Editing a minibinder against a PEP-utilizing enzyme

The target is a PEP-utilizing enzyme from Actinomycetes, or possibly one domain of it.

Target sequence: MAWDGSPGSRPPDAVLVVRHLDPSLAPLLPTLTALVAQTGSPLSHLAVLARELGLATVTGAADAVRGFPPGTPLLVDGGTGEVTELGGRP

Starting binder sequence: STLMLAQGTARQIQEGLAEADRAGISTDAGMERFIERMAALLRELQQLIDRMKAEGEDPRIIRRAEDALNMGMYETVQMMPKIRRNIRAAKNQ

Predicted complex (target, then binder):
Amino acid sequence: MAWDGSPGSRPPDAVLVVRHLDPSLAPLLPTLTALVAQTGSPLSHLAVLARELGLATVTGAADAVRGFPPGTPLLVDGGTGEVTELGGRP
Amino acid sequence: STLMLAQGTARQIQEGLAEADRAGISTDAGMERFIERMAALLRELQQLIDRMKAEGEDPRIIRRAEDALNMGMYETVQMMPKIRRNIRAAKNQ
């Protein structure tokens, strides 16, 4: 489920969808199902940390924050960089 | 100065890590507070670094502050498995 980082609305299978990779995300990384960022280098320190944790991570996902609002069921493939909305929602 | 604020924030990050390790955080509420505190400190340090760059600070000093930020990020991530193990152990007792 897509999650915007809001502490009161975190789903158990949280896929964090953010505009930018930010150092403040670091303590969340070990708790996430996946991470999707609109911007950010796959070589940034945060992205490298996510990769070391085995966290499925996609950077450069243009318009992801608008396209995947909180609650959107997502499948994230960190190897291909694909983010797919499940259930055929528009 | 911005540098002095950044040094203070970097120290608070290290103190927060040492305190968390010493306390042996073993509850979900404690973990959540640790996450919130460390996220806020890391965000503050990034903001201070950005301000130092805007003020034209010495690149060597900026690099040192960035190194402290990156180390803080790494150490925070590494603390999480320890906290989660403590929580699991506490629930098994």

Every structure and outcome here is a computed prediction, and none has been measured in a laboratory.

What does Ile62→Val do to the binder, at a position in helix 3 that has no steady contact with the target? The edit is predicted to be tolerated, with no appreciable change. Valine makes no lasting contact either, so the lost methyl group probably matters little. The starting design remains the incumbent, the best so far, on which each trial is built.

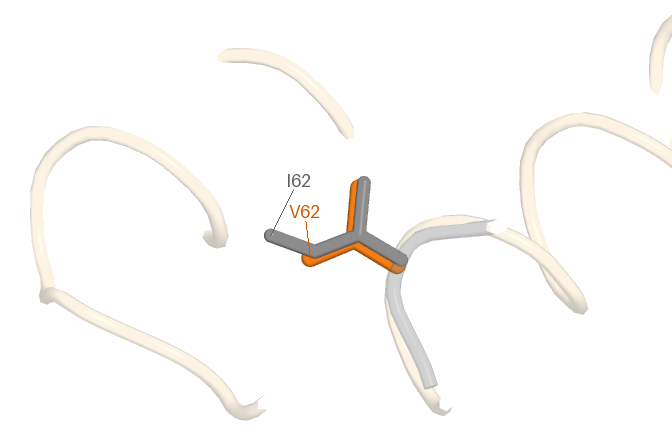
Ile62→Val, with the old side chain gray, the new one orange, and no target residue (blue in these close-ups) near enough to draw. Here and below, any dashes link polar atoms that lie close in one sampled model; the text goes by what most predictions agree on, which may be fewer bonds.

How does Arg43→Glu fare, replacing a helix 2 arginine that rests against the target's Ser24? It is predicted to be severely damaging and is discarded. No reliable binding pose emerges. The target's Asp22 lies close by, so a negative side chain may be repelled where a positive one was welcome.

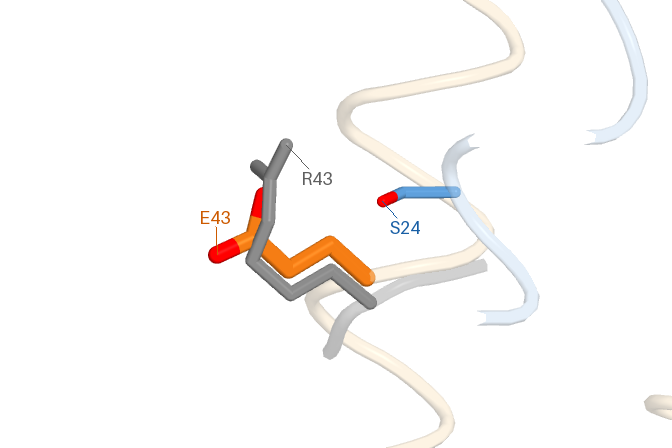
Arg43→Glu beside the target's Ser24.

What about Met73→Leu in helix 3, where methionine lies against the target's Pro23, Ala26 and Leu46? The swap is predicted to be damaging, so methionine stays. Leucine keeps only Pro23, and a new salt bridge from the binder's Arg43 to the target's Asp22 does not compensate. The shorter, branched side chain probably cannot reach as far into this nonpolar patch.

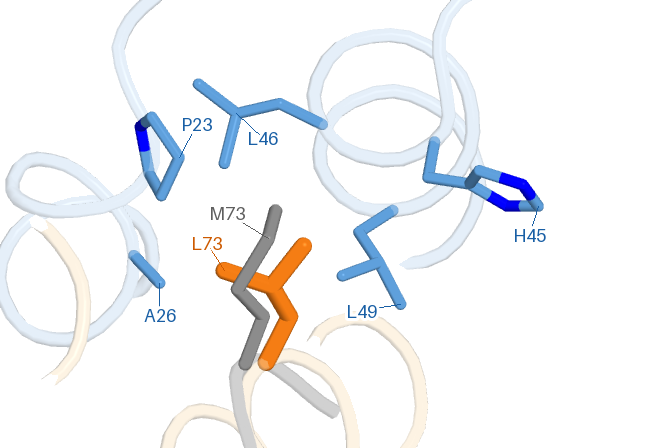
Met73→Leu with the target's Pro23, Ala26, His45, Leu46 and Leu49.

What comes of Arg43→His + Tyr74→Phe + Thr76→Leu + Arg84→Lys? The first three old residues touch the target's Ser24, Leu49 and Pro27 respectively, and Arg84 hydrogen-bonds to the backbone of its Pro30. The set is predicted to be damaging and is dropped.

His43 hydrogen-bonds to the target's Asp22 and Leu76 keeps Pro27, but Phe74 only grazes Leu49 and Lys84 only grazes Thr31. The binder's Val77 gains Pro30, while its Ile35, Met73 and Met80 lose Leu28, Leu46 and Pro30 respectively. Thinner nonpolar packing may be the cost, though no single edit can be blamed.

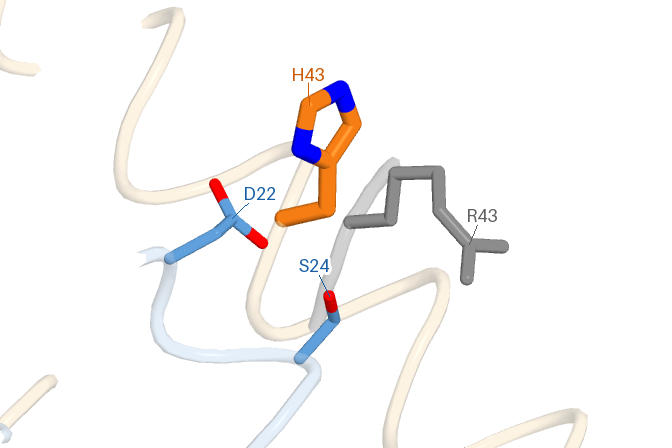
Arg43→His near the target's Asp22 and Ser24.

How does the binder respond to Ile35→Ala + Met38→Phe + Tyr74→Glu + Arg84→Met? In helix 2, Ile35 sits against the target's Pro27 and Leu28, and Met38 brushes Pro27. In helix 3, Tyr74 touches the target's Leu49 and Arg84 bonds to the backbone of Pro30. This combination is predicted to be advantageous, and all four edits enter the incumbent.

Ala35 and Phe38 only skim the target's Pro27, Glu74 keeps Leu49, and Met84 lightly touches Pro30 and Thr31. The binder's Met80 gains Pro27, its Pro81 gains Pro30, and its Asn70 trades its hydrogen bond to His45 for a backbone one. Helix 3 may sit more snugly, but the credit cannot be assigned to one edit.

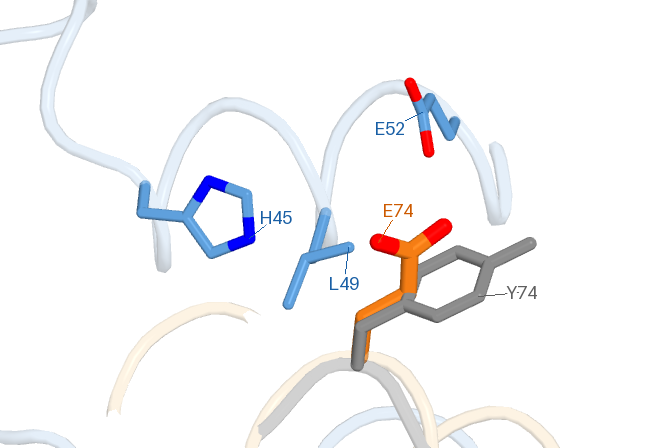
Tyr74→Glu with the target's His45, Leu49 and Glu52.

Where does Phe38→Ile + Ala39→Leu + Leu69→Lys + Glu74→Met lead? Phe38 grazes the target's Pro27, while the other three meet Ser24, Pro23 and Leu49 respectively. Together the edits are predicted to be highly damaging, and none is kept. The binder has no dependable pose. Leucine may crowd the space that alanine fitted, or lysine may bring charge into a nonpolar contact.

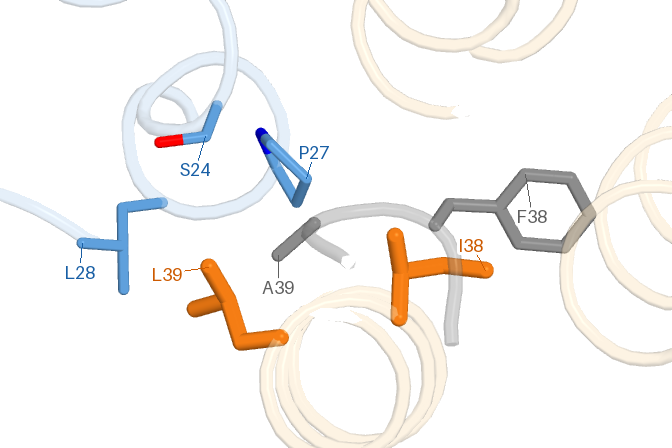
Ala39→Leu + Phe38→Ile near the target's Ser24, Pro27 and Leu28.

What is the effect of Ala39→Lys + Leu42→Lys + Asn70→Leu + Thr76→His, at positions touching the target's Ser24, Pro23, His45 and Pro27 respectively? A strongly damaging effect is predicted, and the incumbent stands. The variant cannot be placed on the target with confidence. Two long, charged side chains may be hard to accommodate in closely packed positions, although the other edits could contribute.

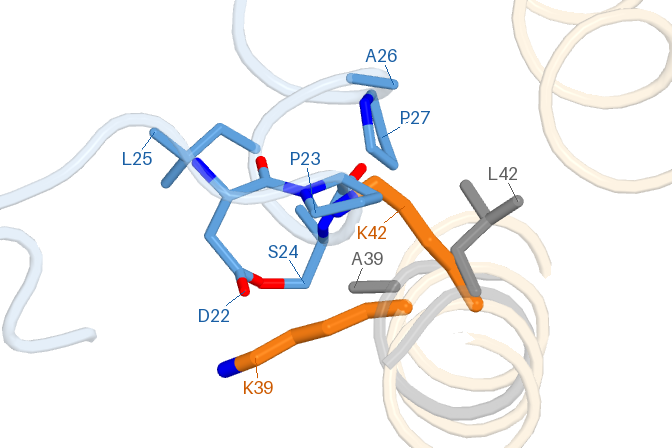
Leu42→Lys + Ala39→Lys, overlaid on the incumbent's pose, beside the target's stretch from Asp22 to Pro27.

How about Arg43→Tyr + Gln46→Arg + Leu69→Ile + Val77→Ile? Arg43 touches the target's Ser24, Gln46 and Leu69 both meet Pro23, and Val77 lies against Ala26 and Leu53. This group is predicted to be severely damaging and is set aside. No trustworthy pose remains to inspect. Changes in bulk and branching may spoil the fit, but the responsible edit is unknown.

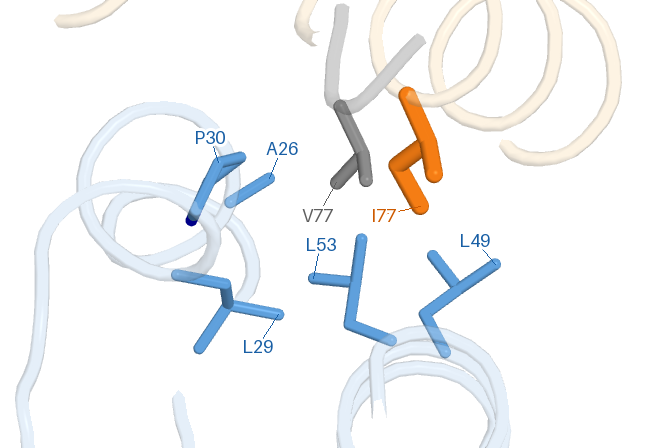
Val77→Ile, overlaid on the incumbent's pose, among the target's Ala26, Leu29, Pro30, Leu49 and Leu53.

What happens with Asn70→Thr, where the helix 3 asparagine touches the target's His45 and makes a backbone hydrogen bond to it? The prediction is that this is damaging, so asparagine is retained. Threonine still touches His45, but the bond disappears and the binder's Met73 loses the target's Ala26. A differently shaped side chain may shift how the helix sits.

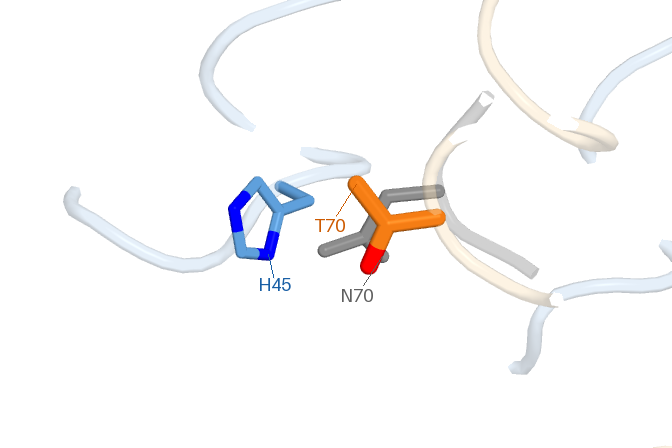
Asn70→Thr beside the target's His45.

And Asn70→Leu, which puts a nonpolar residue of similar size at that His45 contact? It too is predicted to be damaging and is not kept. Like threonine, leucine touches the target's histidine without the hydrogen bond. Asparagine's flat, polar amide seems to suit this neighbor better than either replacement.

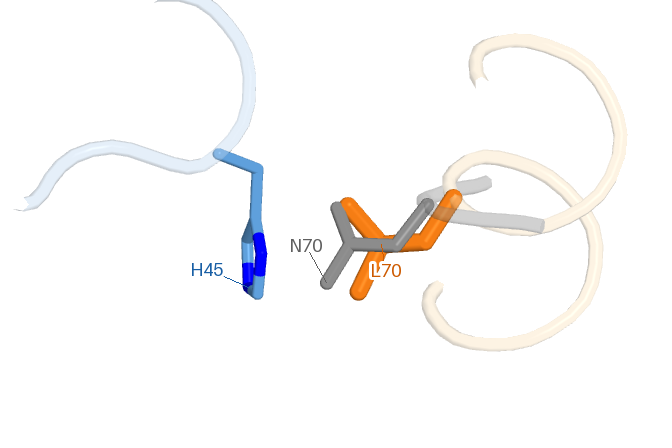
Asn70→Leu beside the target's His45.

What does Leu42→Gln do in helix 2, where leucine presses against the target's Pro23? The edit is predicted to be highly damaging, and leucine stays. No convincing pose is found. A proline ring offers a nonpolar surface, so covering it with an amide probably sacrifices hydrophobic packing.

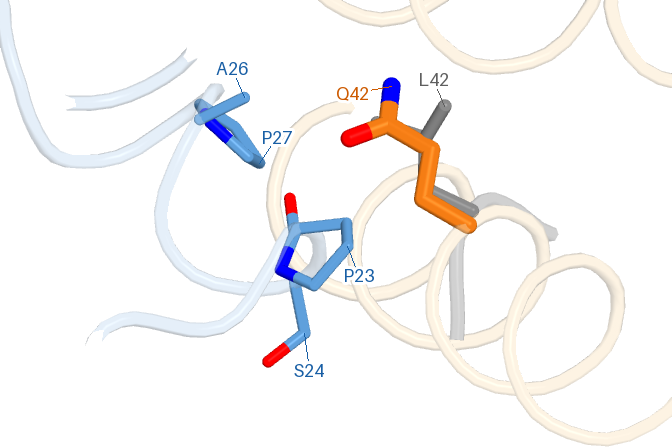
Leu42→Gln with the target's Pro23, Ser24, Ala26 and Pro27.

What follows from Leu42→Tyr + Gln46→Leu + Glu74→Gln + Val77→Leu? The first two positions touch the target's Pro23, Glu74 touches Leu49, and Val77 meets Ala26 and Leu53. The combination is predicted to be strongly damaging and goes no further. Its placement on the target is uncertain. Larger residues at binder positions 42 and 77 might hold the surfaces apart, though this trial isolates neither.

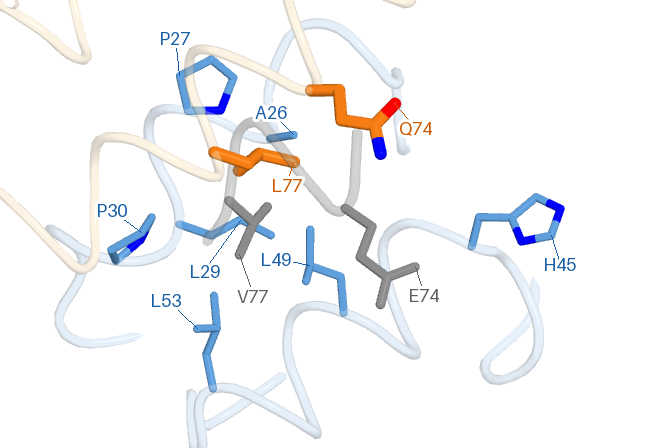
Val77→Leu + Glu74→Gln near target residues including Ala26, His45, Leu49 and Leu53.

How does Leu42→Asn fare at the contact with the target's Pro23? It is predicted to be damaging, though less so than glutamine, and the incumbent is unchanged. Asparagine touches Pro23 and hydrogen-bonds to its backbone, while the binder's Glu74 picks up the target's His45. The new bond may partly repay the loss of leucine's nonpolar surface.

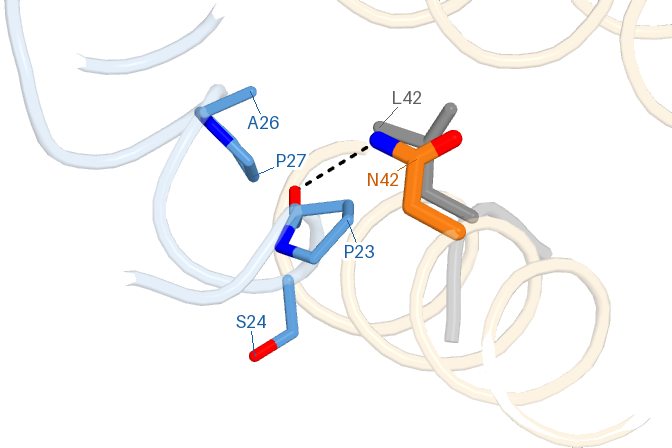
Leu42→Asn with the target's Pro23, Ser24, Ala26 and Pro27.

What of Leu42→Arg, which brings a long, positive side chain to the same Pro23 contact? A severely damaging result is predicted, and the edit is dropped. The variant finds no reliable pose. Every replacement tried here is more polar than leucine, which suggests that the site prefers a compact hydrocarbon.

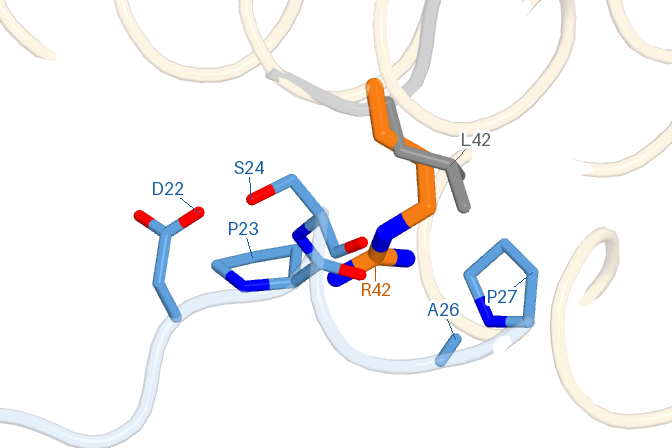
Leu42→Arg, overlaid on the incumbent's pose, near the target's Asp22, Pro23, Ser24, Ala26 and Pro27.

What does Ala35→Ile do, returning the starting residue to a helix 2 position where alanine only skims the target's Pro27? The reversal is predicted to be advantageous and joins the incumbent. Isoleucine again covers the target's Pro27 and Leu28, probably filling space that alanine left empty.

The binder's Glu32 also gains a salt bridge to the target's Arg10. Its Glu74 now touches and hydrogen-bonds to His45, while its Asn70 loses the backbone bond there, so that bond alone does not decide an outcome. The earlier combination containing Ile35→Ala probably gained in spite of that edit.

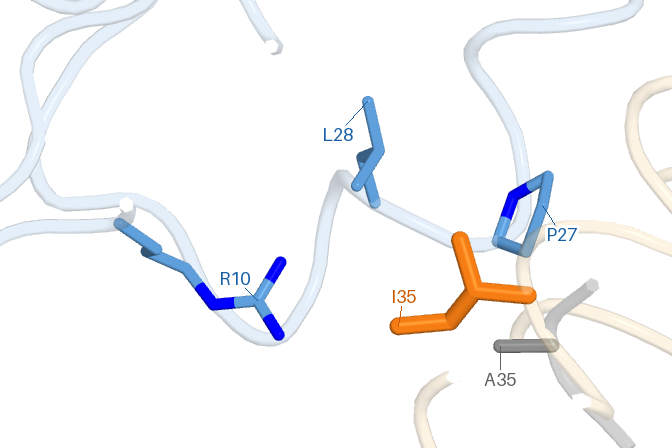
Ala35→Ile with the target's Arg10, Pro27 and Leu28.

What is the result of Pro81→Leu in helix 3, where the binder's proline rests on the target's Pro30? This edit is predicted to be advantageous and is carried forward. Leucine keeps Pro30 and also reaches the target's Leu53, and the binder's Met84 settles against Thr31. The added nonpolar contact is a likely reason. Replacing proline also restores a backbone NH, which may steady the helix.

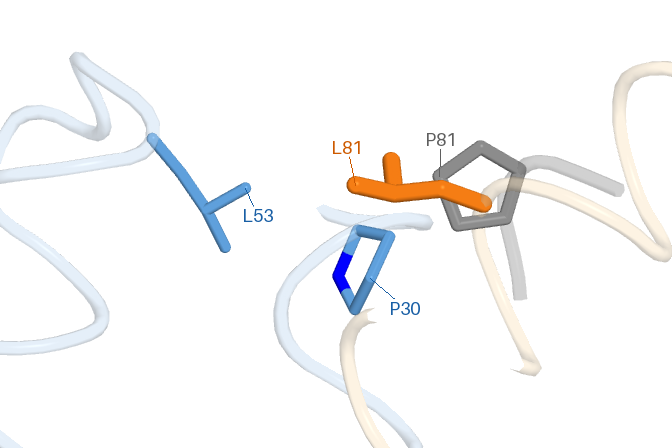
Pro81→Leu with the target's Pro30 and Leu53.

How does Glu36→Lys turn out, at a helix 2 position that only brushes Pro7 in a loop of the target? It is predicted to be highly damaging, so glutamate stays. No credible pose is found, which so faint a contact does not explain. One possibility is that lysine repels the target's Arg10, the partner of the binder's Glu32.

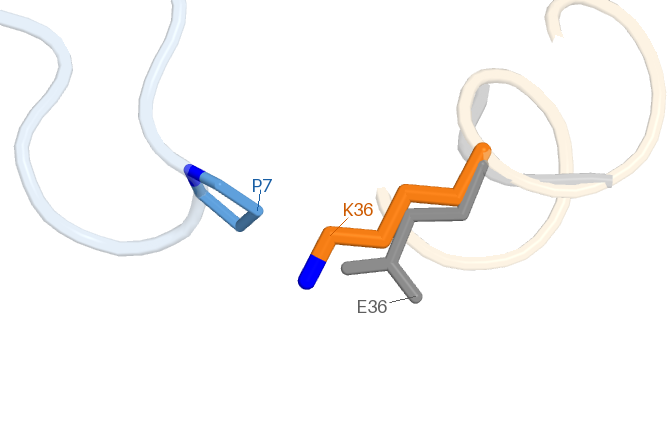
Glu36→Lys, overlaid on the incumbent's pose, near the target's Pro7.

The best design overall carries Met38→Phe + Tyr74→Glu + Pro81→Leu + Arg84→Met, with Ile35 restored. It is predicted to be a large improvement on the start, and its interface is modelled with confidence.

Final binder sequence: STLMLAQGTARQIQEGLAEADRAGISTDAGMERFIERFAALLRELQQLIDRMKAEGEDPRIIRRAEDALNMGMEETVQMMLKIMRNIRAAKNQ

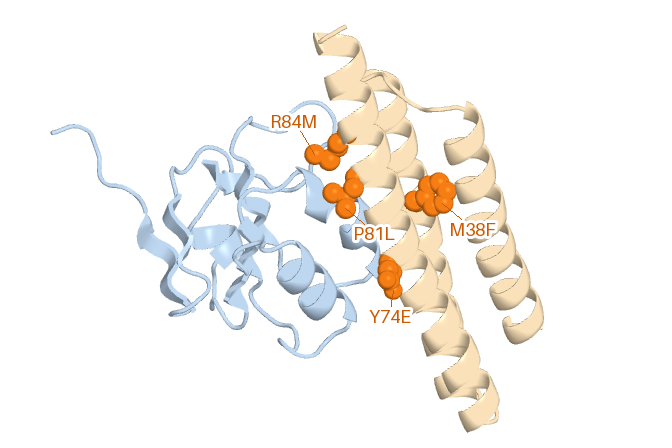
The final complex, with the target pale blue, the binder pale orange, and side chains that differ from the start as orange spheres.

For this target, the predictions favor nonpolar side chains that fit closely around its prolines and leucines. From binder helix 2, that means Ile35 on the target's Pro27 and Leu28, and Leu42 on Pro23. From helix 3, it means a long, flexible Met73 reaching Pro23, Ala26, His45, Leu46 and Leu49, and Leu81 spanning Pro30 and Leu53. The binder's Ala39, Gln46, Leu69, Glu74, Thr76, Val77, Met80 and Met84 complete the packing, though none was edited alone.

Among the binder's polar residues, the predictions favor Arg43 by the target's Ser24, Asn70 against His45, and acidic Glu32 and Glu36 toward the loop bearing Pro7 and Arg10. They argue against reversing the charge at binder position 36 or 43, placing polar or charged residues at 42, replacing the asparagine at 70, and shortening the side chain at 35 or 73. Added bulk at 39 or 77 also deserves caution, although that evidence comes only from combined edits.